Student: One tyrosine stands out on this target, on a strand with other aromatic residues nearby. The protein is a NUDIX domain-containing protein from Verrucomicrobiota, possibly just one domain of it, and the binder is a 72-residue minibinder.

Target: MKSAPNHIKFCPSCGDCSIEPQDDVSVLCSTCGFELFFSPATSAAALIEDASGKLLVIKRNKEPSKGAFGLPGGFADPNETLENTLIREVKEEVNLNLVSWSFLGGWPNKYPFKSVIYSVVDTYFTAKVESFDGMDSCQEELQSIHFVDPDKIDPKEWAFPSLQNAIQLYLSQRNRSE

Starting binder: GYPYFESEDEEIRYRALMAAALQGLRLESVDPAARRVVAVDVDGNRLVFEGDEVDEFLDSVPLPHLQYLRPR

Predicted complex (target, then binder):
């Protein structure tokens, strides 16, 4: 599986086949000088605690990726702030309304899709909900909602390296405030 | 606000360009009204996508990555 620049055989601007990767994120056409950068897409996801300090997580119940823990979140739409992405994705995935949030951090990730590896930046926010009333996994057959103690989760069970980093930072901050 | 695409046809044309490029194809034609896309591979073979096949072709690139095909 290859990064996006390595799939380009014809210049999108002039149609010539003299287009080459310059690195993992760009191509340059030697015929017409066209240059394209595949900037990373950006996501937002929410760390939401319940009253006992457990973290709301989403676990996939079916292949692919069965058993990995994720958070409610997703990619930003065009013209969307990361905070609005967070609000929209939490509502869409678990039917909860956020009332407050705070930026935790952002980390790079790789996103394979149909034989292409895309670069992404995953951002994470701590967040609070108005209530858990009406909480619903909007894809119940494909995933389930759980509350877990993140201290007791093997780091390999988190779905992404970016999420592993976010959990580590979150736990360090929570322990300091206790 | 500042619209990124002036029309659905413009969006379809950019999506088709991105989809062709990331499959190593040269985009030959796009007809949104006829729901037809034609692309050419490195061996000169013409690939024709019609009807629902156009939707599958356009969806071969995740939407968050469409805006990154443009030059800076």
């Amino acid at each position: 599986m290859k990064s996006a620049p390595n799939h380009i055989k014809f210049c999108p601007s002039c149609g010539d086949c003299s287009i080459e990767p310059q690195d993992d994120v760009s191509v340059l056409c030697s015929t017409c000088g066209f240059e394209l950068f595949f900037s990373p897409a950006t996501s937002a996801a929410a760390l939401i605690e319940d009253a006992s300090g457990k973290l709301l997580v989403i676990k996939r119940n079916k292949e692919p990726s069965k058993g990995a823990f994720g958070l409610p979140g997703g990619f930003a739409d065009p013209n969307e702030t990361l905070e609005n992405t967070l609000i929209r994705e939490v509502k869409e995935e678990v039917n909860l309304n956020l009332v407050s949030w705070s930026f935790l951090g952002g980390w790079p990730n790789k996103y394979p899709f149909k034989s292409v590896i895309y670069s992404v930046v995953d951002t994470y926010f701590t967040a609070k909900v108005e209530s858990f009333d009406g909480m619903d996994s909007c894809q119940e057959e494909l995933q389930s909602i759980h509350f877990v103690d993140p201290d007791k989760i093997d780091p390999k069970e988190w779905a992404f390296p970016s999420l592993q980093n976010a959990i580590q930072l979150y736990l360090s901050q929570r322990n300091r405030s206790e | 606000g500042y619209p990124y695409f002036e029309s659905e046809d413009e969006e379809i044309r950019y999506r088709a360009l991105m989809a062709a490029a990331l499959q190593g194809l040269r985009l030959e034609s796009v007809d949104p009204a006829a729901r037809r896309v034609v692309a050419v591979d490195v061996d000169g073979n013409r690939l024709v996508f019609e009807g629902d096949e156009v939707d599958e072709f356009l969806d071969s690139v995740p939407l968050p990555h469409l805006q990154y095909l443009r030059p800076r």

Tutor: That is the target's Tyr118. All substitutions are in the binder, and each variant is compared with the working design, the best so far. Structures and changes in binding are computed, not measured.

Student: Can I order His65 to Phe without worrying about losing binding?

Tutor: Yes, predicted binding improves. In its loop, His65 touches target Ala41 and Tyr118. Phe keeps both and also reaches Phe75, Tyr111 and Val120. A larger, nonpolar ring probably fills this aromatic pocket better. Phe65 joins the working design.

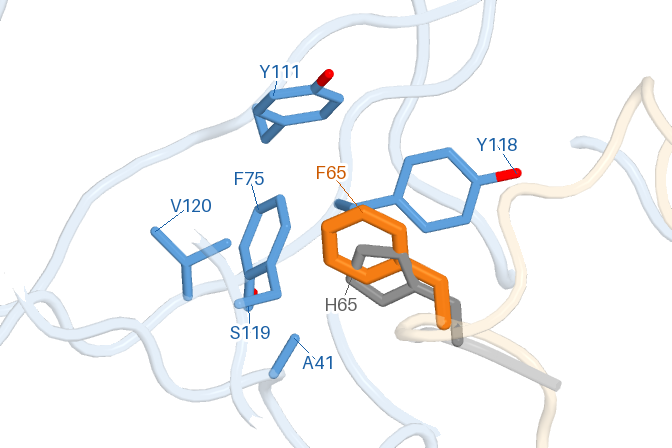
His65 to Phe among target Ala41, Phe75, Tyr111, Tyr118 and Val120, with the old side chain gray, the new one orange and the target's residues blue. In every panel, a dashed line is a polar contact in that particular model; the text goes by what most predictions agree on, which may be fewer bonds.

Student: Is Pro3 to Arg, Leu17 to Tyr, Glu56 to Asp and Phe65 to Ala predicted to be an improvement?

Tutor: No, a large step backward. Ala65 retains only target Tyr118, leaving the pocket mostly empty. That is the likeliest cause, though the substitutions come together. Arg3 gains a salt bridge to target Asp77, which evidently cannot compensate. Tyr17 still rests on target Pro12, and Asp56 still grazes Lys114.

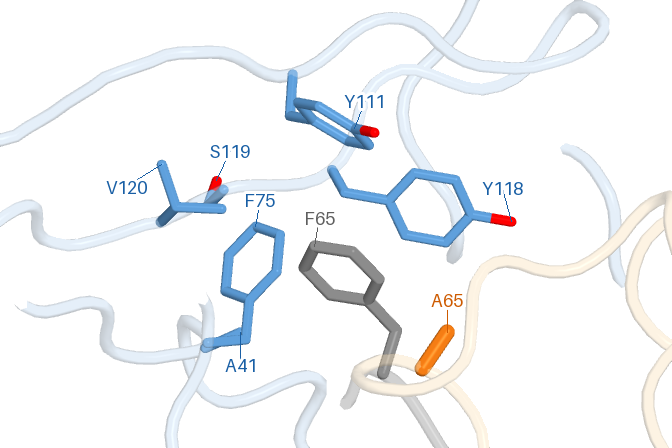
Phe65 to Ala, with target Ala41, Phe75, Tyr111, Tyr118 and Val120.

Student: Quick check on Pro3 to Glu, Ala21 to Leu, Arg26 to Lys and Leu69 to Ala: gain, loss or wash?

Tutor: A predicted wash. On the first helix, Leu21 adds target Pro12 to its contact with Ile8, while Ala69 keeps target Phe34 but loses Leu36. Those changes may cancel. Lys26 lies against target Phe10 and Gly15 as Arg does, and position 3 has no lasting contact either way.

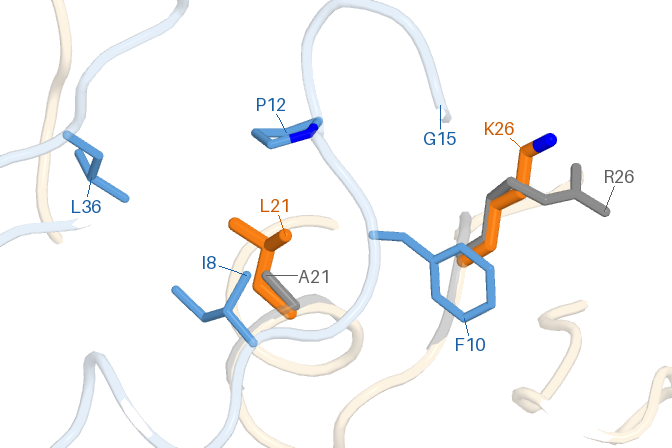
Ala21 to Leu and Arg26 to Lys, with target Ile8, Phe10, Pro12 and Gly15.

Student: Can I order Pro64 to Glu without losing binding?

Tutor: Yes, predicted binding holds steady. Either loop residue leans on target Phe75, Glu perhaps through its methylene groups. Binder Gln67 gains a hydrogen bond to the backbone of target Ala76 and touches Pro78, and binder Tyr68 forms a backbone hydrogen bond with target Ser39. Binder Leu22, however, loses target Tyr118. We keep Pro64.

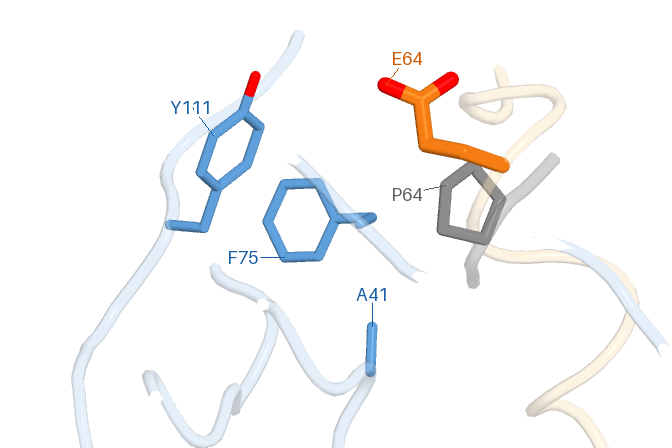
Pro64 to Glu, with target Ala41, Phe75 and Tyr111.

Student: Does Leu22 to Met, Arg26 to Lys, Pro64 to Val and Gln67 to Asp improve on the working design?

Tutor: No, it is a predicted step backward. Met22 trades target Tyr118 for Ile8 and Val116. Asp67 touches target Pro78 but gives up Gln's contact with Phe38 and its hydrogen bond to the Ser39 backbone. Lys26 and Val64 keep their partners, and binder residues 68 and 69 gain contacts. A short, charged side chain may suit the Phe38 surface poorly, but no substitution can be singled out.

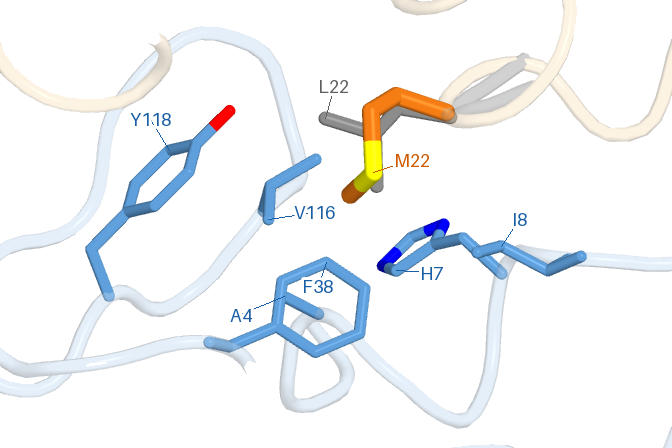
Leu22 to Met, with target Ala4, Ile8, Phe38, Val116 and Tyr118.

Student: Arg26 to Ser, Asp59 to Glu, Pro62 to Tyr and Leu69 to Ser: gain, loss or wash?

Tutor: A large predicted loss. Ser26 loses target Gly15. Ser69 exchanges hydrophobic contact with target Phe34 and Leu36 for a hydrogen bond to the Glu35 backbone. Tyr62 keeps target Phe113 but swaps Tyr118 for Phe75, while Glu59 only skims the surface. Binder Phe65 gains target Phe113 but loses Val120, and binder Leu22 loses Tyr118. The bulky Tyr may disturb the loop that presents Phe65, although the serines could also contribute.

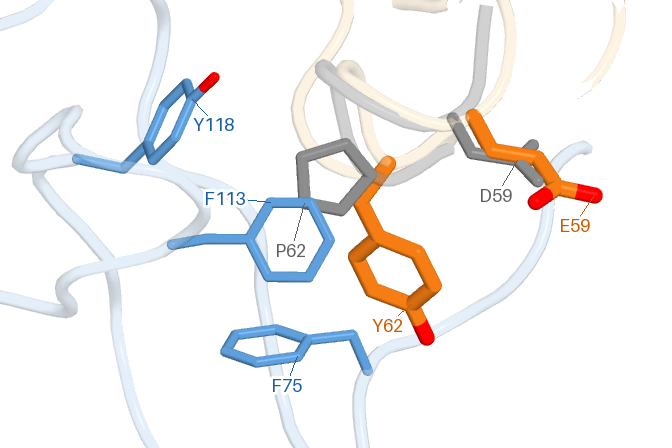
Pro62 to Tyr and Asp59 to Glu, with target Phe75, Phe113 and Tyr118.

Student: Can I order Ser60 to Thr without losing binding?

Tutor: Yes, binding is expected to hold. Both residues, on the second helix, only brush target Phe113, Lys114 and Tyr118, so the added methyl seems to bury little. The working design stays as it is.

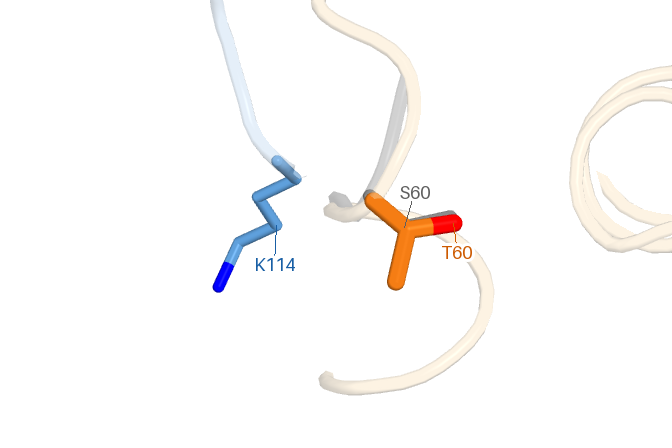
Ser60 to Thr, with target Lys114.

Student: Is Tyr4 to Leu predicted to be an improvement?

Tutor: No, roughly equal. Near the binder's N-terminus, Tyr4 grazes target Asn79, whereas Leu settles against Pro78. That small nonpolar contact is probably too peripheral to matter.

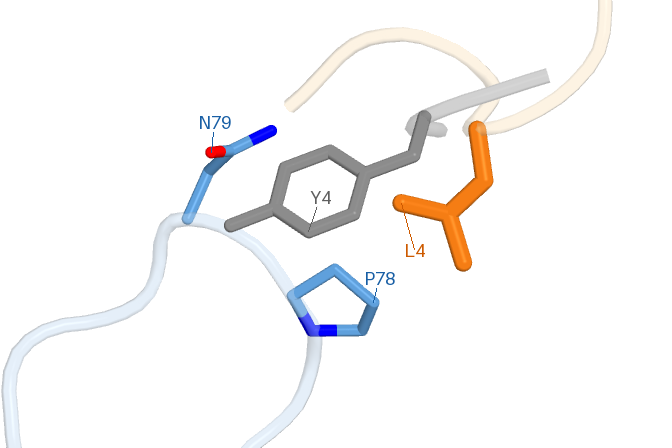
Tyr4 to Leu, with target Pro78 and Asn79.

Student: And Tyr2 to Phe: gain, loss or wash?

Tutor: A wash in the predictions. Without its hydroxyl, the ring goes from a glancing touch to firmer contact with target Pro78. Aromatic rings often stack well on proline, but that earns nothing evident here.

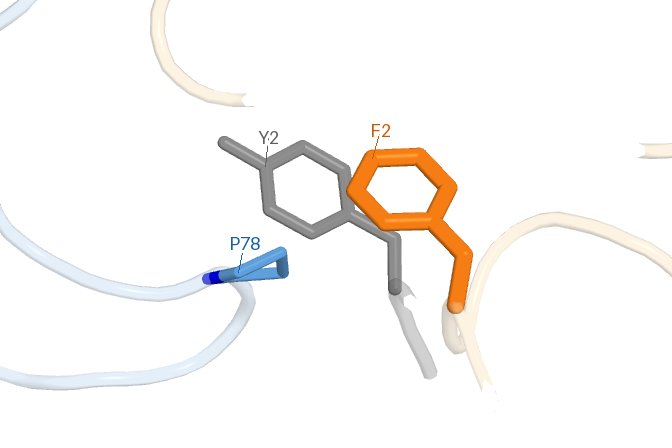
Tyr2 to Phe, with target Pro78.

Student: Can I order Pro64 to Val on its own without losing binding?

Tutor: Yes, modelled binding holds steady. Pro, Glu and Val all reach target Phe75, so proline's rigid ring seems dispensable here. This also makes Val64 an unlikely sole cause of the earlier loss that included it.

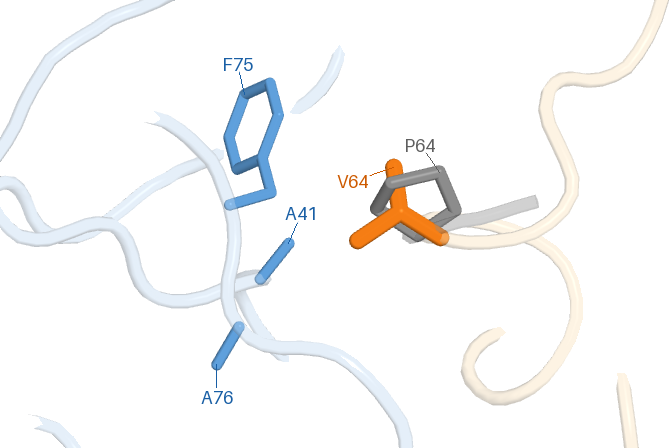
Pro64 to Val, with target Ala41, Phe75 and Ala76.

Student: Does Leu69 to Tyr improve on the working design?

Tutor: No, it is predicted to be about equal. In the C-terminal tail, Tyr keeps target Phe34 but loses Leu36, and binder Leu22 loses target Tyr118. Neither contact appears essential, and extra bulk brings no benefit.

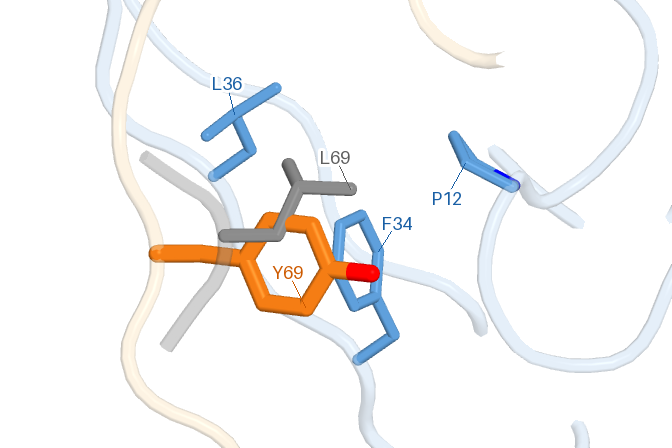
Leu69 to Tyr, with target Pro12, Phe34 and Leu36.

Student: Tyr2 to Phe, Gln23 to Met, Leu25 to Phe and Leu69 to Thr: gain, loss or wash?

Tutor: A computed wash. Phe2 again meets target Pro78, and Thr69 preserves Phe34 and Leu36. Met23 shifts a faint contact from target His7 to Lys114 and Val116, while Phe25, like Leu, hardly reaches Phe10. Binder Gly24 loses its backbone hydrogen bond to target His7. Added hydrophobicity probably does little where it stays so far from the target.

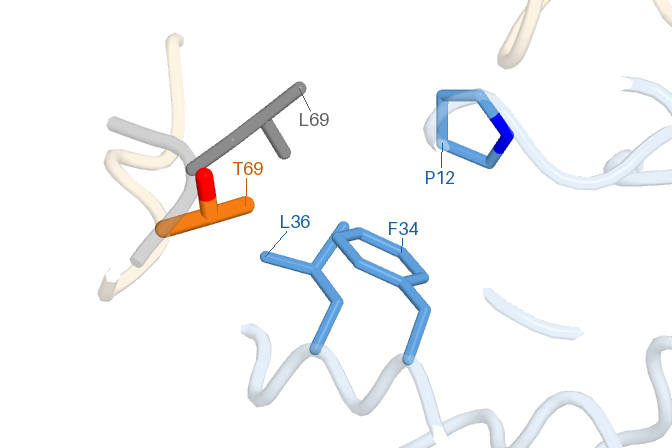
Leu69 to Thr, with target Pro12, Phe34 and Leu36.

Student: Can I order Asp41 to Glu without losing binding?

Tutor: Yes, predicted binding is about unchanged. This position on the binder's second strand only grazes target Phe10, and lengthening it keeps the charge without finding a partner.

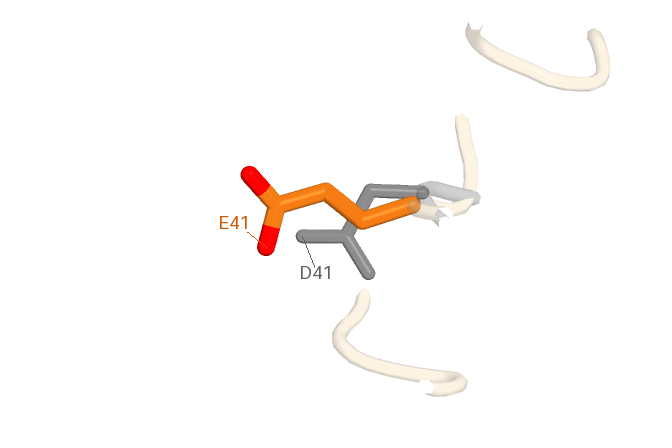
Asp41 to Glu, with no target residue close enough to be drawn.

Student: Is Leu22 to Ile, Ser60 to Thr, Leu69 to Val and Arg70 to Lys predicted to be an improvement?

Tutor: Yes, an improvement, and all four enter the working design. Ile22 keeps target Ala4 and trades Phe38 and Tyr118 for Val116. Thr60 now sits against target Lys114, and Val69 retains Phe34 and Leu36. Lys70 loses Arg's faint contact with target Glu35. The beta-branched side chains may fit more snugly together, but the contacts don't clearly explain the gain, and Thr60 alone makes no evident difference.

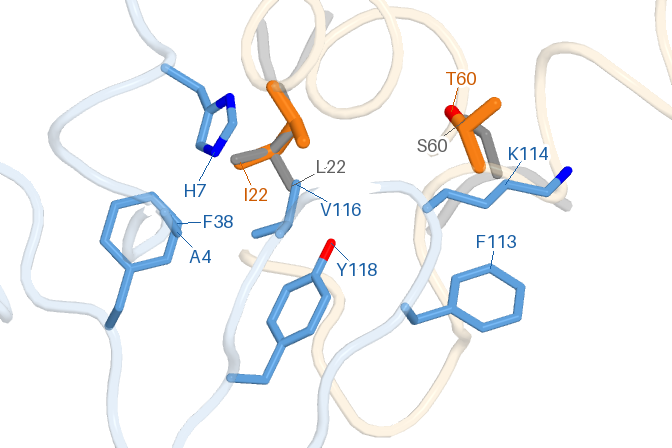
Leu22 to Ile and Ser60 to Thr, with target Ala4, Phe38, Lys114, Val116 and Tyr118.

Student: Ile12 to Phe: gain, loss or wash?

Tutor: A predicted loss, so Ile12 stays. Neither residue makes steady contact with the target, so the interface offers no explanation. The larger ring might upset the packing of the binder's first helix.

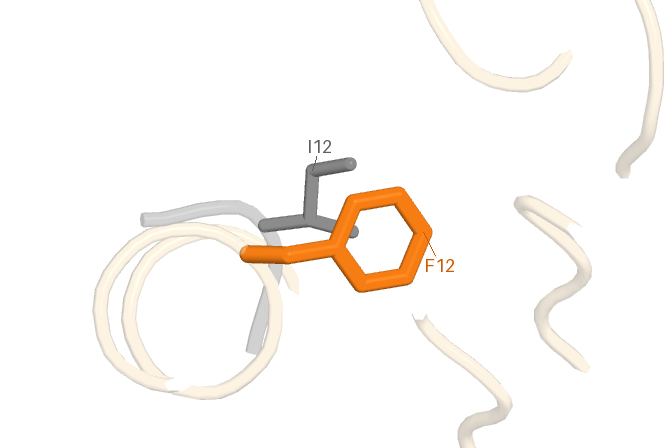
Ile12 to Phe, with no target residue close enough to be drawn.

Student: Which design is best overall?

Tutor: The one carrying Ile22, Thr60, Phe65, Val69 and Lys70. Its predicted binding is far better than the starting design's, and its interface is modelled with confidence.

Final binder: GYPYFESEDEEIRYRALMAAAIQGLRLESVDPAARRVVAVDVDGNRLVFEGDEVDEFLDTVPLPFLQYVKPR

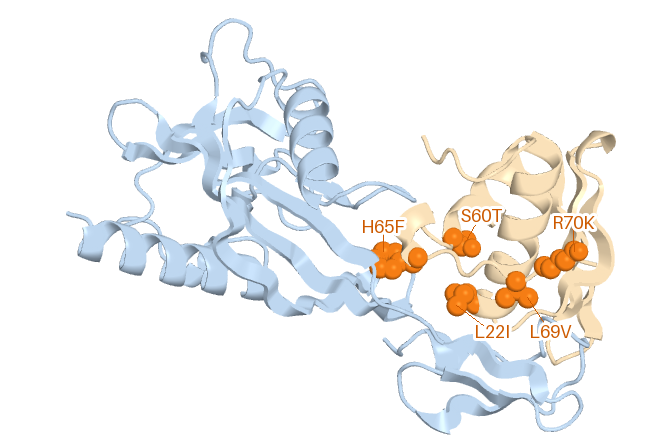
The whole final complex, with the target pale blue, the binder pale orange and side chains that differ from the start as orange spheres.

Student: So what does this target want from a binder?

Tutor: The predictions favor, most clearly, a nonpolar aromatic ring at binder position 65, filling the pocket of target Ala41, Phe75, Tyr111, Tyr118 and Val120. Beside it, the best design keeps a compact Pro62 against target Phe113 and Tyr118, while position 64 tolerates several side chains on Phe75.

A second, largely hydrophobic surface carries the rest. Binder Leu17 covers target Pro12, Met18 and Gln67 meet Leu36 and Phe38, and Ile22 meets Ala4 and Val116. Position 69 is permissive, with Val on target Phe34 and Leu36 in the best design. A long side chain at binder position 26 spans target Phe10 and Gly15, with binder Val42 against Lys9 and Phe10.

The predictions argue against shrinking Phe65 and against Phe at position 12. Tyr62, Asp67 and serines at 26 and 69 deserve caution, though they appear only in combinations. Extra contacts at the rim bring little predicted benefit, so fill the aromatic pocket first.